# Side-chain edits at a nanobody interface with ApaG

The site considered here, on the Co2+/Mg2+ efflux protein ApaG from Candidatus Trichorickettsia mobilis, poses a mixed chemical problem. Its strands and loops expose nonpolar side chains among polar and charged groups, so a binder must cover the former without depriving the latter of partners. All structures below are computed, and every effect on binding is a prediction drawn from them rather than a measurement.

The target sequence is: MGISANQKQWIFIESTEDVRVSVQPEFYAEGSKIEQNSFVWLYSIRIENLSEIPIQVVGRHWQIFDANGKMEEVKGAGVVGQQPIIKPREVFEYTSQVRLFSSSGLMLGRYFAVNLATEQEFVINVPAFSLDINNDVRKIN

The starting binder, a 114-residue nanobody, is: QVQLVESGGGLVQAEGSLRLSCLVSGDTSDFLLLGWYRQAPGKQREFVARIVTDSNIKYADSVRGRFTISKDNSKKTLYLQMGSLQPEDTAVYYCRLFSPEDYWGQGTQVTVSS

The two are predicted to dock like this:
Amino acid sequence: MGISANQKQWIFIESTEDVRVSVQPEFYAEGSKIEQNSFVWLYSIRIENLSEIPIQVVGRHWQIFDANGKMEEVKGAGVVGQQPIIKPREVFEYTSQVRLFSSSGLMLGRYFAVNLATEQEFVINVPAFSLDINNDVRKIN
Amino acid sequence: QVQLVESGGGLVQAEGSLRLSCLVSGDTSDFLLLGWYRQAPGKQREFVARIVTDSNIKYADSVRGRFTISKDNSKKTLYLQMGSLQPEDTAVYYCRLFSPEDYWGQGTQVTVSS
Repeated sequence: MGISANQKQWIFIESTEDVRVSVQPEFYAEGSKIEQNSFVWLYSIRIENLSEIPIQVVGRHWQIFDANGKMEEVKGAGVVGQQPIIKPREVFEYTSQVRLFSSSGLMLGRYFAVNLATEQEFVINVPAFSLDINNDVRKIN
Repeated sequence: QVQLVESGGGLVQAEGSLRLSCLVSGDTSDFLLLGWYRQAPGKQREFVARIVTDSNIKYADSVRGRFTISKDNSKKTLYLQMGSLQPEDTAVYYCRLFSPEDYWGQGTQVTVSS
């Protein structure tokens, strides 16, 4: 049924101005069609506000690379249809998915946010994360 | 290339039930991570539920215990069974195919009268 331990281990982590972004990708074999070179990953993201100031995530920017050097770029308002306000010490989590036409790749990203105390805009970096079929972390526990 | 079409909305009295459907069409080789969102007038679109498999489901706190998400892979259809409806559930309900891009249906109106 589930994988051993079936627990998320946040592999990719980066902080920007006391906002911590953690990413856990997972190859989604059930949603993939390998014979058609269609490979799907789920990726879970945790945006943790470690600062003393409420922030609002207002946009996102992704660069998605496959193993053949092809790059796709995505820019959009919000995250998963929302512009979440993340209060001090709070977390916003979501899961999404991505399809590549190769068995490996890389995602780079950033969020655009507003400091709600100052109204200043700032960028939150997403750790670059690899998309691989083999995920040894799940076998460890 | 992918289309999402919601149906099943309507007017219902408080404590009533509705079942929403979302037909996923187009050339998708995978019937993927799908979910429901809703948007009340003057508010941001908010998360309701999402499903990967029958054992991998997430609900918003406001609907847990009252709403049930499911999907039928053979029919490429996502469902939302809504029970114990309250006036604050009034919204346009949207189906979403999760991706780095935005894939949304046109929405279906649910109105819960007091």

Residues are numbered sequentially along each chain, not by an antibody scheme. Each design is made from, and compared with, the working design, the best obtained up to that point.

## 1. L32F

Binder L32, in CDR1, only grazes target G31, V40 and Q97. In this binder, L32F is predicted to reduce binding. The variant has no reliable placement on the target; the space may be too narrow for a ring.

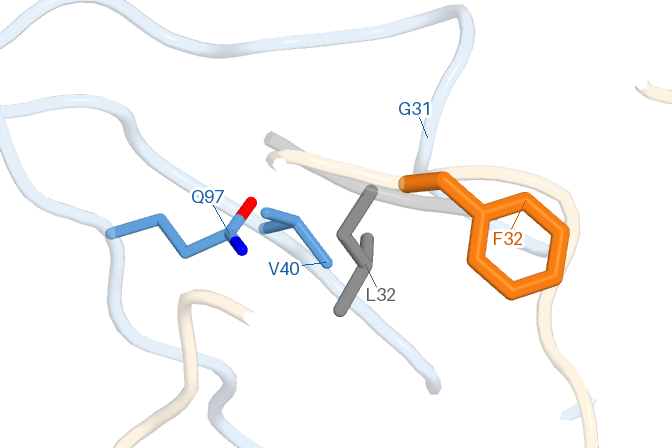
L32F is overlaid on the earlier pose near target G31, V40 and Q97, with the old side chain gray, the new one orange and target residues blue. Throughout, dashed lines are the polar contacts of just the one model drawn; the text counts only contacts that most of the models share.

## 2. F98L

Binder F98, in CDR3, rests on target V80 and hydrogen-bonds through its backbone to target Q97. Binding is modelled for F98L, which hurts it. No dependable pose emerges. Leucine is still nonpolar, but perhaps covers V80 less fully than a flat ring.

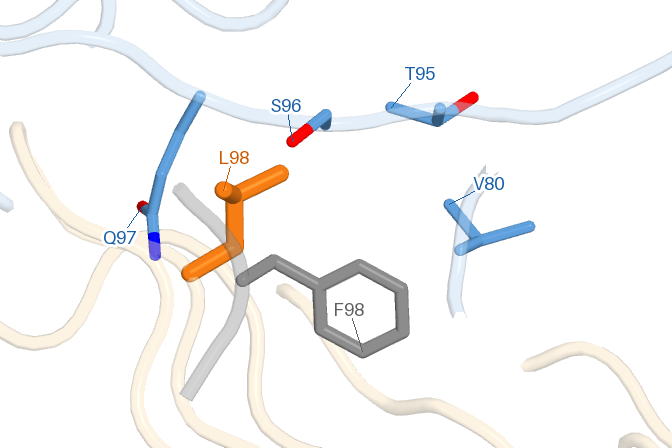
F98L is overlaid on the earlier pose near target V80 and T95 to Q97.

## 3. D30H+L33N

In CDR1, binder D30 forms a salt bridge with target R99, while binder L33 lies against target T95, S96 and Q97 and makes a backbone hydrogen bond to the last. If you make D30H+L33N, predicted binding goes down. The docking becomes uncertain. Either the lost negative charge or the lost nonpolar surface could be responsible.

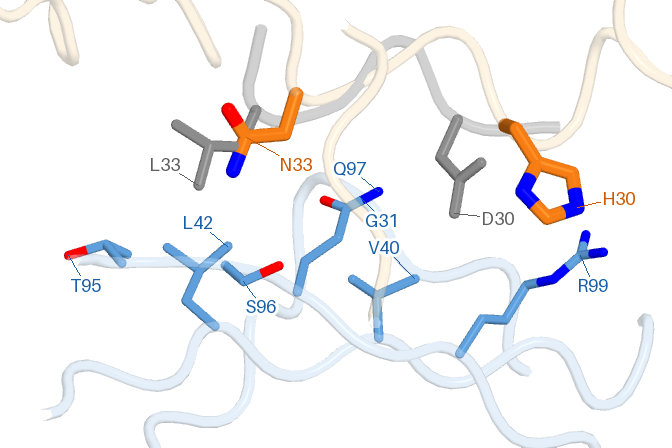
D30H+L33N is shown with target T95 to Q97 and R99.

## 4. P100Q

Binder P100, in CDR3, packs against target I64, V74 and V98, and its backbone hydrogen-bonds to target R60. For the P100Q variant, we would expect weaker binding than the working design's. Its position on the target is unresolved. A flexible, polar side chain plausibly suits this nonpolar patch less well than proline's rigid ring.

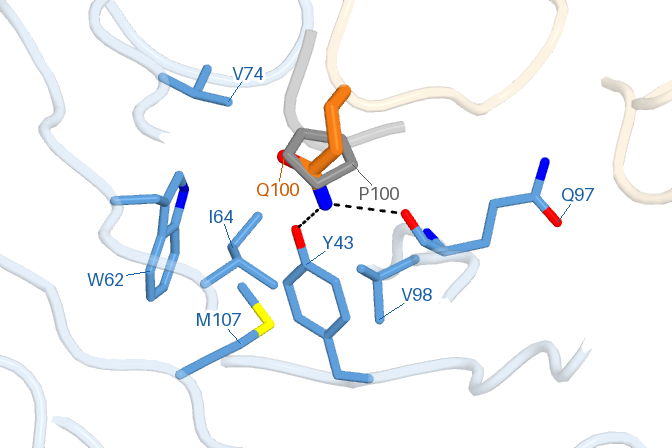
P100Q is shown with target I64, V74 and V98.

## 5. D102E

Binder D102, in CDR3, forms a salt bridge with target R60. Predicted binding after D102E is worse than that of the working design. No trustworthy pose is found. Because the charge is preserved, the result suggests that the reach of the carboxylate matters.

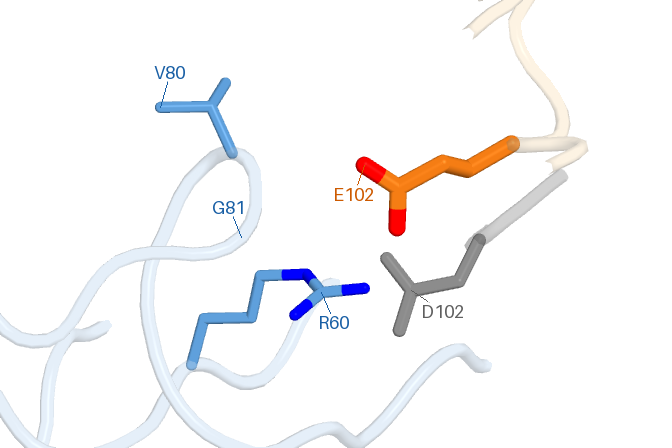
D102E is overlaid on the earlier pose near target R60, V80 and G81.

## 6. S99L

Binder S99, in CDR3, makes a backbone hydrogen bond to target S96. In this binder, S99L reduces computed binding. The complex is left poorly defined. Leucine could in principle make the same bond, so its bulk may crowd a loop that runs close to the target strand.

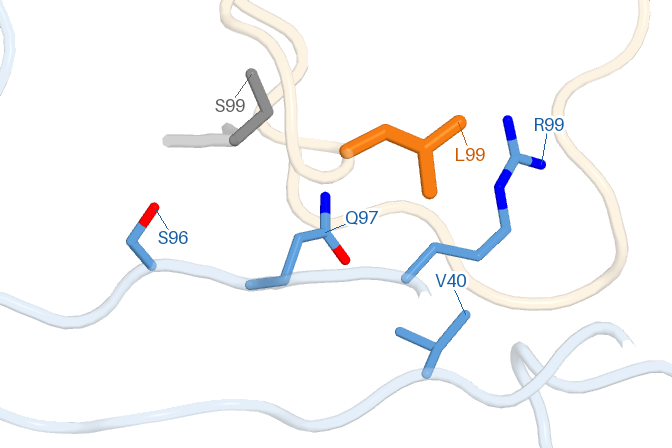
S99L is overlaid on the earlier pose near target S96, Q97 and R99.

## 7. P100S

Serine replaces the binder proline that sits on target I64, V74 and V98. Binding is modelled for P100S, which weakens it. Again the binder cannot be placed with confidence. Since a small residue fails as the longer glutamine does, excess size is unlikely to be the whole explanation.

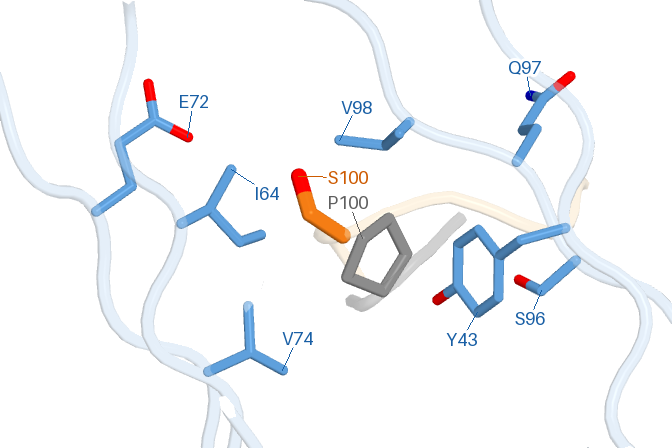
P100S is shown with target I64, V74 and V98.

## 8. L32K+F98N

Binder L32 lightly touches target G31, V40 and Q97, and binder F98 covers target V80. If you make L32K+F98N, predicted binding falls. No convincing pose results. Both edits put polar groups against largely nonpolar surface, a likely cost that cannot be divided between them here.

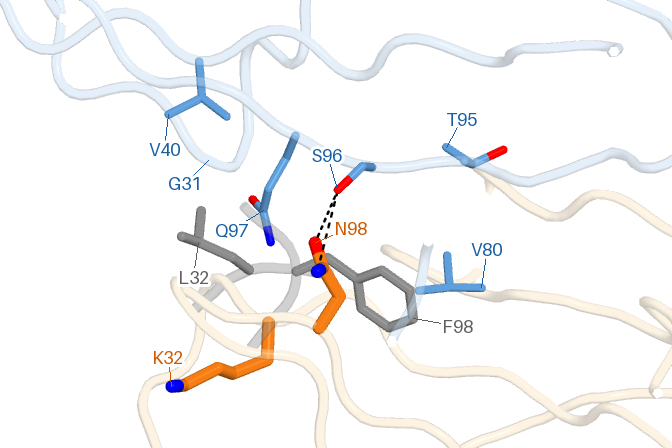
L32K+F98N is shown with target G31, V40, V80 and Q97.

## 9. P100L

Leucine now replaces binder P100 at the patch formed by target I64, V74 and V98. For the P100L variant, we would expect binding weaker than the working design's. The pose is again uncertain. Hydrophobicity alone is apparently insufficient, which points to proline's compact shape or its restraint of the backbone.

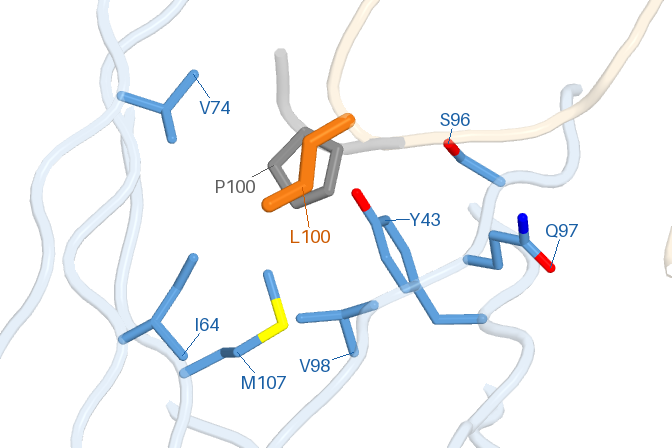
P100L is shown with target I64, V74, V98 and M107.

## 10. T28S+V52I

Binder T28, in CDR1, has no persistent contact with the target, while binder V52, in CDR2, packs against target Y28 and L42. Predicted binding after T28S+V52I is better than that of the working design, and both edits are carried forward. Binder S28 likewise has no lasting partner, and I52 meets the same target residues as valine. Its extra methylene may fill that hydrophobic contact more completely, although neither edit is tested alone.

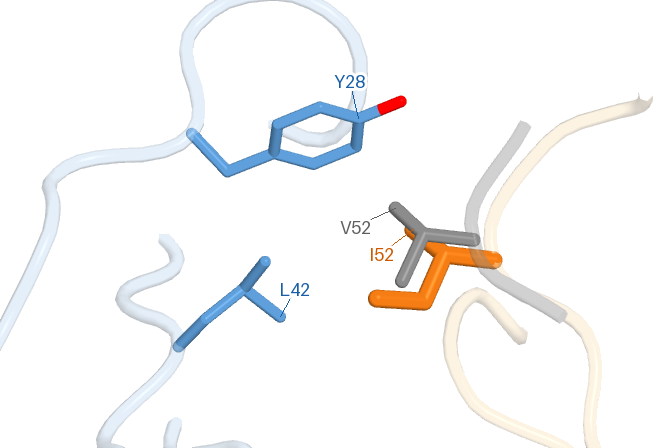
V52I is shown with target Y28 and L42.

## 11. L32F+L33Y

In the new working design, binder L32 packs against target G31, V40 and Q97, and binder L33 still lies along target T95 to Q97. In this binder, L32F+L33Y is predicted to reduce binding sharply. The variant has no reliable pose. Adjacent rings may overfill the space, in keeping with the earlier result for L32F alone.

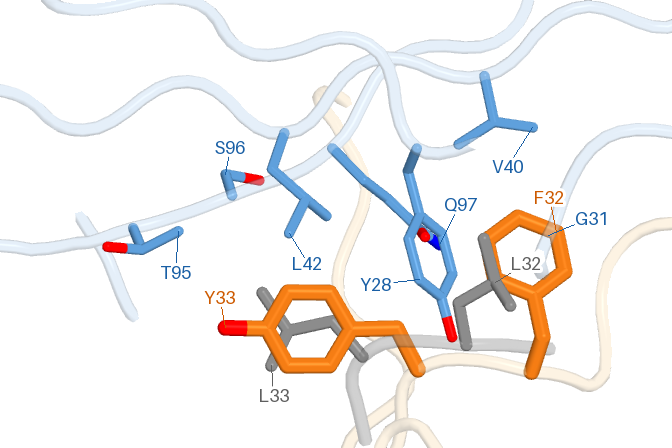
L32F+L33Y is shown with target G31, V40 and T95 to Q97.

## 12. L33Y

This edit changes only binder L33, which packs along target T95 to Q97 and hydrogen-bonds to Q97 through its backbone. Binding is modelled for L33Y, which hurts it severely. The docking is again unresolved, so tyrosine needs no second edit to produce a large loss. Its ring may push CDR1 away from the strand.

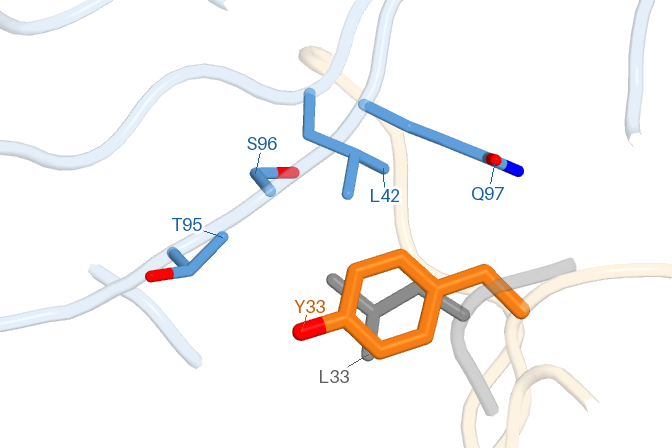
L33Y is shown with target L42 and T95 to Q97.

## 13. F98R+D102G

Binder F98 covers target V80, and binder D102 pairs with target R60. If you make F98R+D102G, predicted binding drops steeply. No credible pose remains. The pair removes an aromatic ring and an acid while adding positive charge near a target arginine, and any of these changes could contribute.

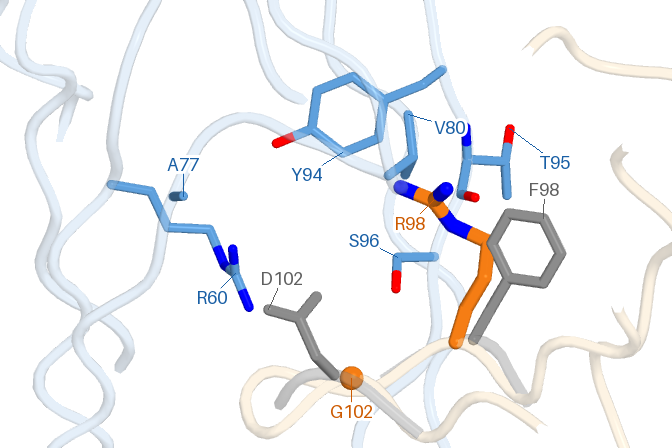
F98R+D102G is overlaid on the earlier pose near target R60, A77 and V80.

## 14. L32K

Lysine alone replaces binder L32, which nestles against target G31, V40 and Q97. For the L32K variant, we would expect much weaker binding than the working design's. Its placement is indeterminate. Burying a charge here is probably costly, and together with L32F this suggests a need for a nonpolar residue of moderate size.

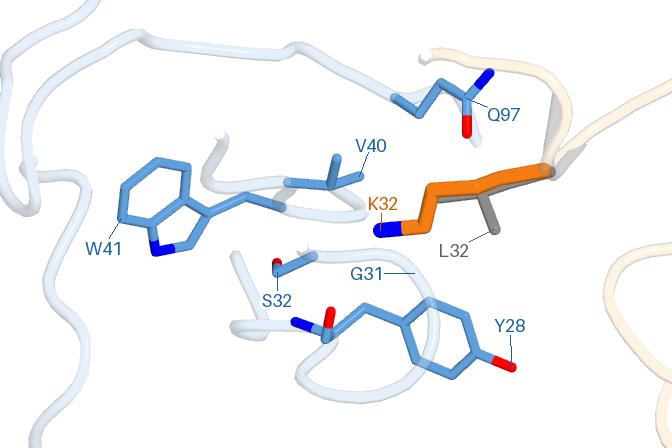
L32K is overlaid on the earlier pose near target G31, V40 and Q97.

## 15. N56R

Binder N56, in CDR2, makes no consistent contact with the target. Predicted binding after N56R is far better than that of the working design, and the edit is kept. The arginine forms a salt bridge with target E26, probably because it has the length and charge that asparagine lacks. Elsewhere, binder R96 no longer lies close to target R60, which may relieve repulsion between like charges.

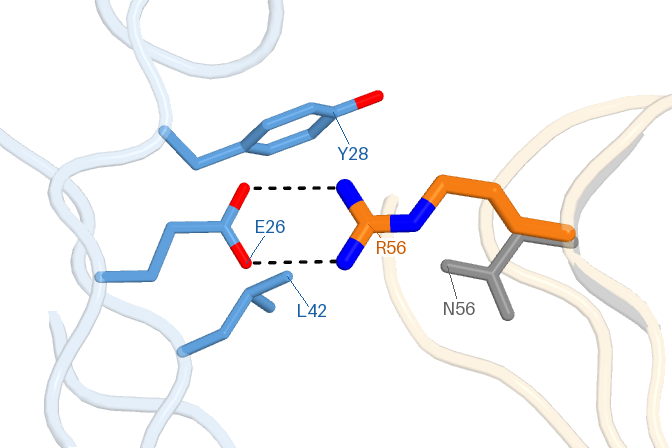
N56R is shown with target E26, Y28 and L42.

## 16. P100N

In the working design, binder P100 packs against target I64 and V98 and hydrogen-bonds through its backbone to target R60. In this binder, P100N greatly reduces predicted binding. Asparagine retains those contacts and adds a backbone-to-backbone hydrogen bond with target Q97, but binder L33 loses both its packing and its hydrogen bond to that residue. As with the other replacements, proline's shape and rigidity may be what is missed, here with consequences that extend to CDR1.

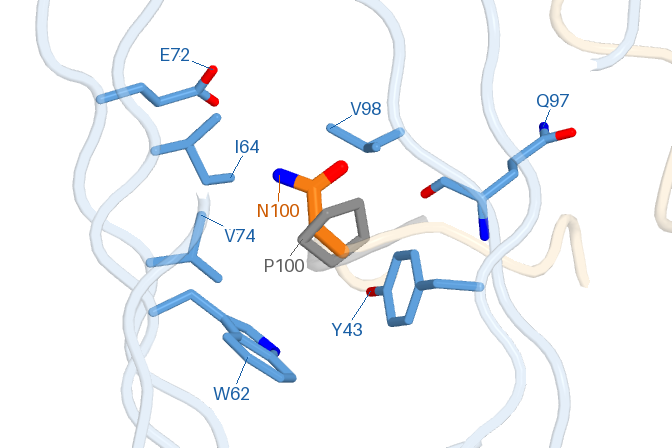
P100N is shown with target I64, Q97 and V98.

## 17. R96Y

Binder R96, in CDR3, lies against target V80. Binding is modelled for R96Y, which helps it, and the variant becomes the working design. Tyrosine also packs on V80, and binder D27 gains packing against target R99. A neutral ring probably suits the valine better than a charged side chain does; the local contacts do not explain the change at D27.

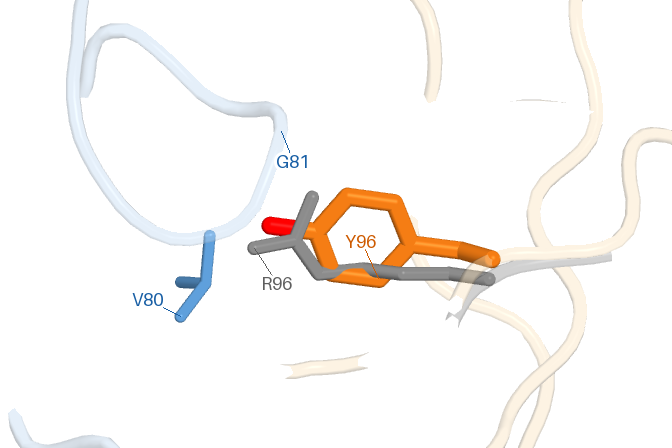
R96Y is shown with target V80 and G81.

## 18. D27E+I52V

Binder D27, in CDR1, packs against target R99 and forms a salt bridge with it, while binder I52 contacts target Y28 and L42. If you make D27E+I52V, predicted binding goes down, so neither edit is retained. Binder E27 merely brushes R99, without the salt bridge, and V52 keeps target Y28 but loses L42. The longer acid and the shorter hydrophobe each seem to fit less well, though their effects are not separated.

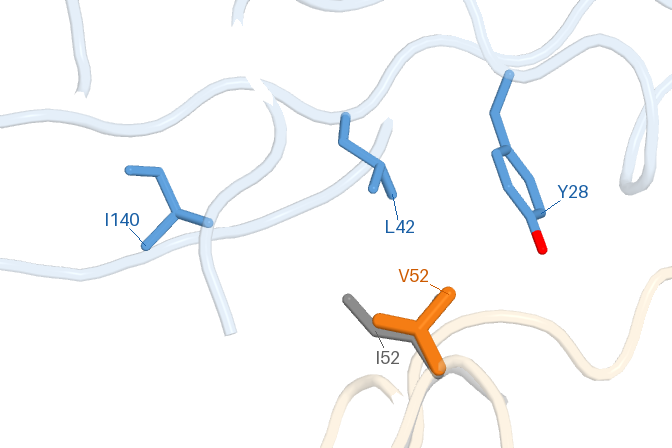
I52V is shown with target Y28, L42 and I140.

## The resulting binder and the preferences of the site

The best design overall carries T28S+V52I+N56R+R96Y. It is predicted to bind far better than the starting nanobody, and its interface is modelled with confidence.

Its sequence is: QVQLVESGGGLVQAEGSLRLSCLVSGDSSDFLLLGWYRQAPGKQREFVARIITDSRIKYADSVRGRFTISKDNSKKTLYLQMGSLQPEDTAVYYCYLFSPEDYWGQGTQVTVSS

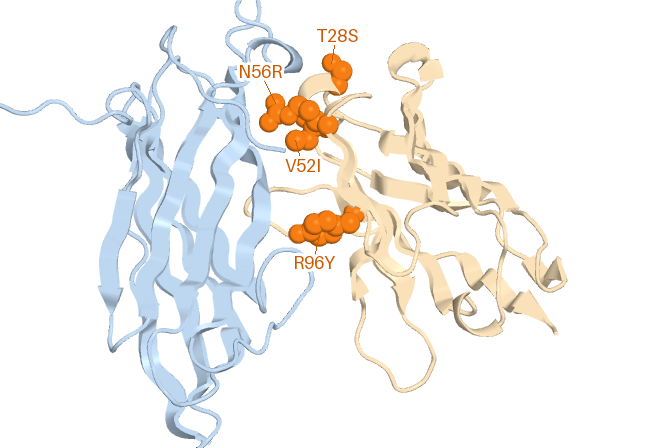
The final complex is shown with the target pale blue, the binder pale orange and the side chains that differ from the start as orange spheres.

At the nonpolar contacts, the predictions favor closely fitted side chains. In CDR1, these are binder L32 against target Y28, G31 and V40, and binder L33 along target T95 to Q97. In CDR3, they are the aromatic binder residues Y96 and F98 on target V80, and binder P100 on target I64 and V98, where every replacement tried is predicted to bind less well. Binder I52 appears to suit target Y28 and L42, although the evidence comes only from paired edits.

At the charged contacts, the predictions favor complementary partners of suitable length. Binder D27 and D30 pair with target R99, and binder D102 with target R60. Binder R56, the source of the largest predicted gain, pairs with target E26 and in the final model also hydrogen-bonds to the backbone of target I140. Binder S28 and S29 add hydrogen bonds to target K33 and R99, respectively, though their contributions are not isolated.

The predictions argue against rings at binder positions 32 and 33, lysine at 32, bulk at 99, glutamate at 102, and loss of F98 or P100. On these models, a binder does best by preserving the close fit of CDR1 and CDR3 along the target strand, covering target V80 with aromatic rings, and reaching target E26 with a long, positively charged side chain.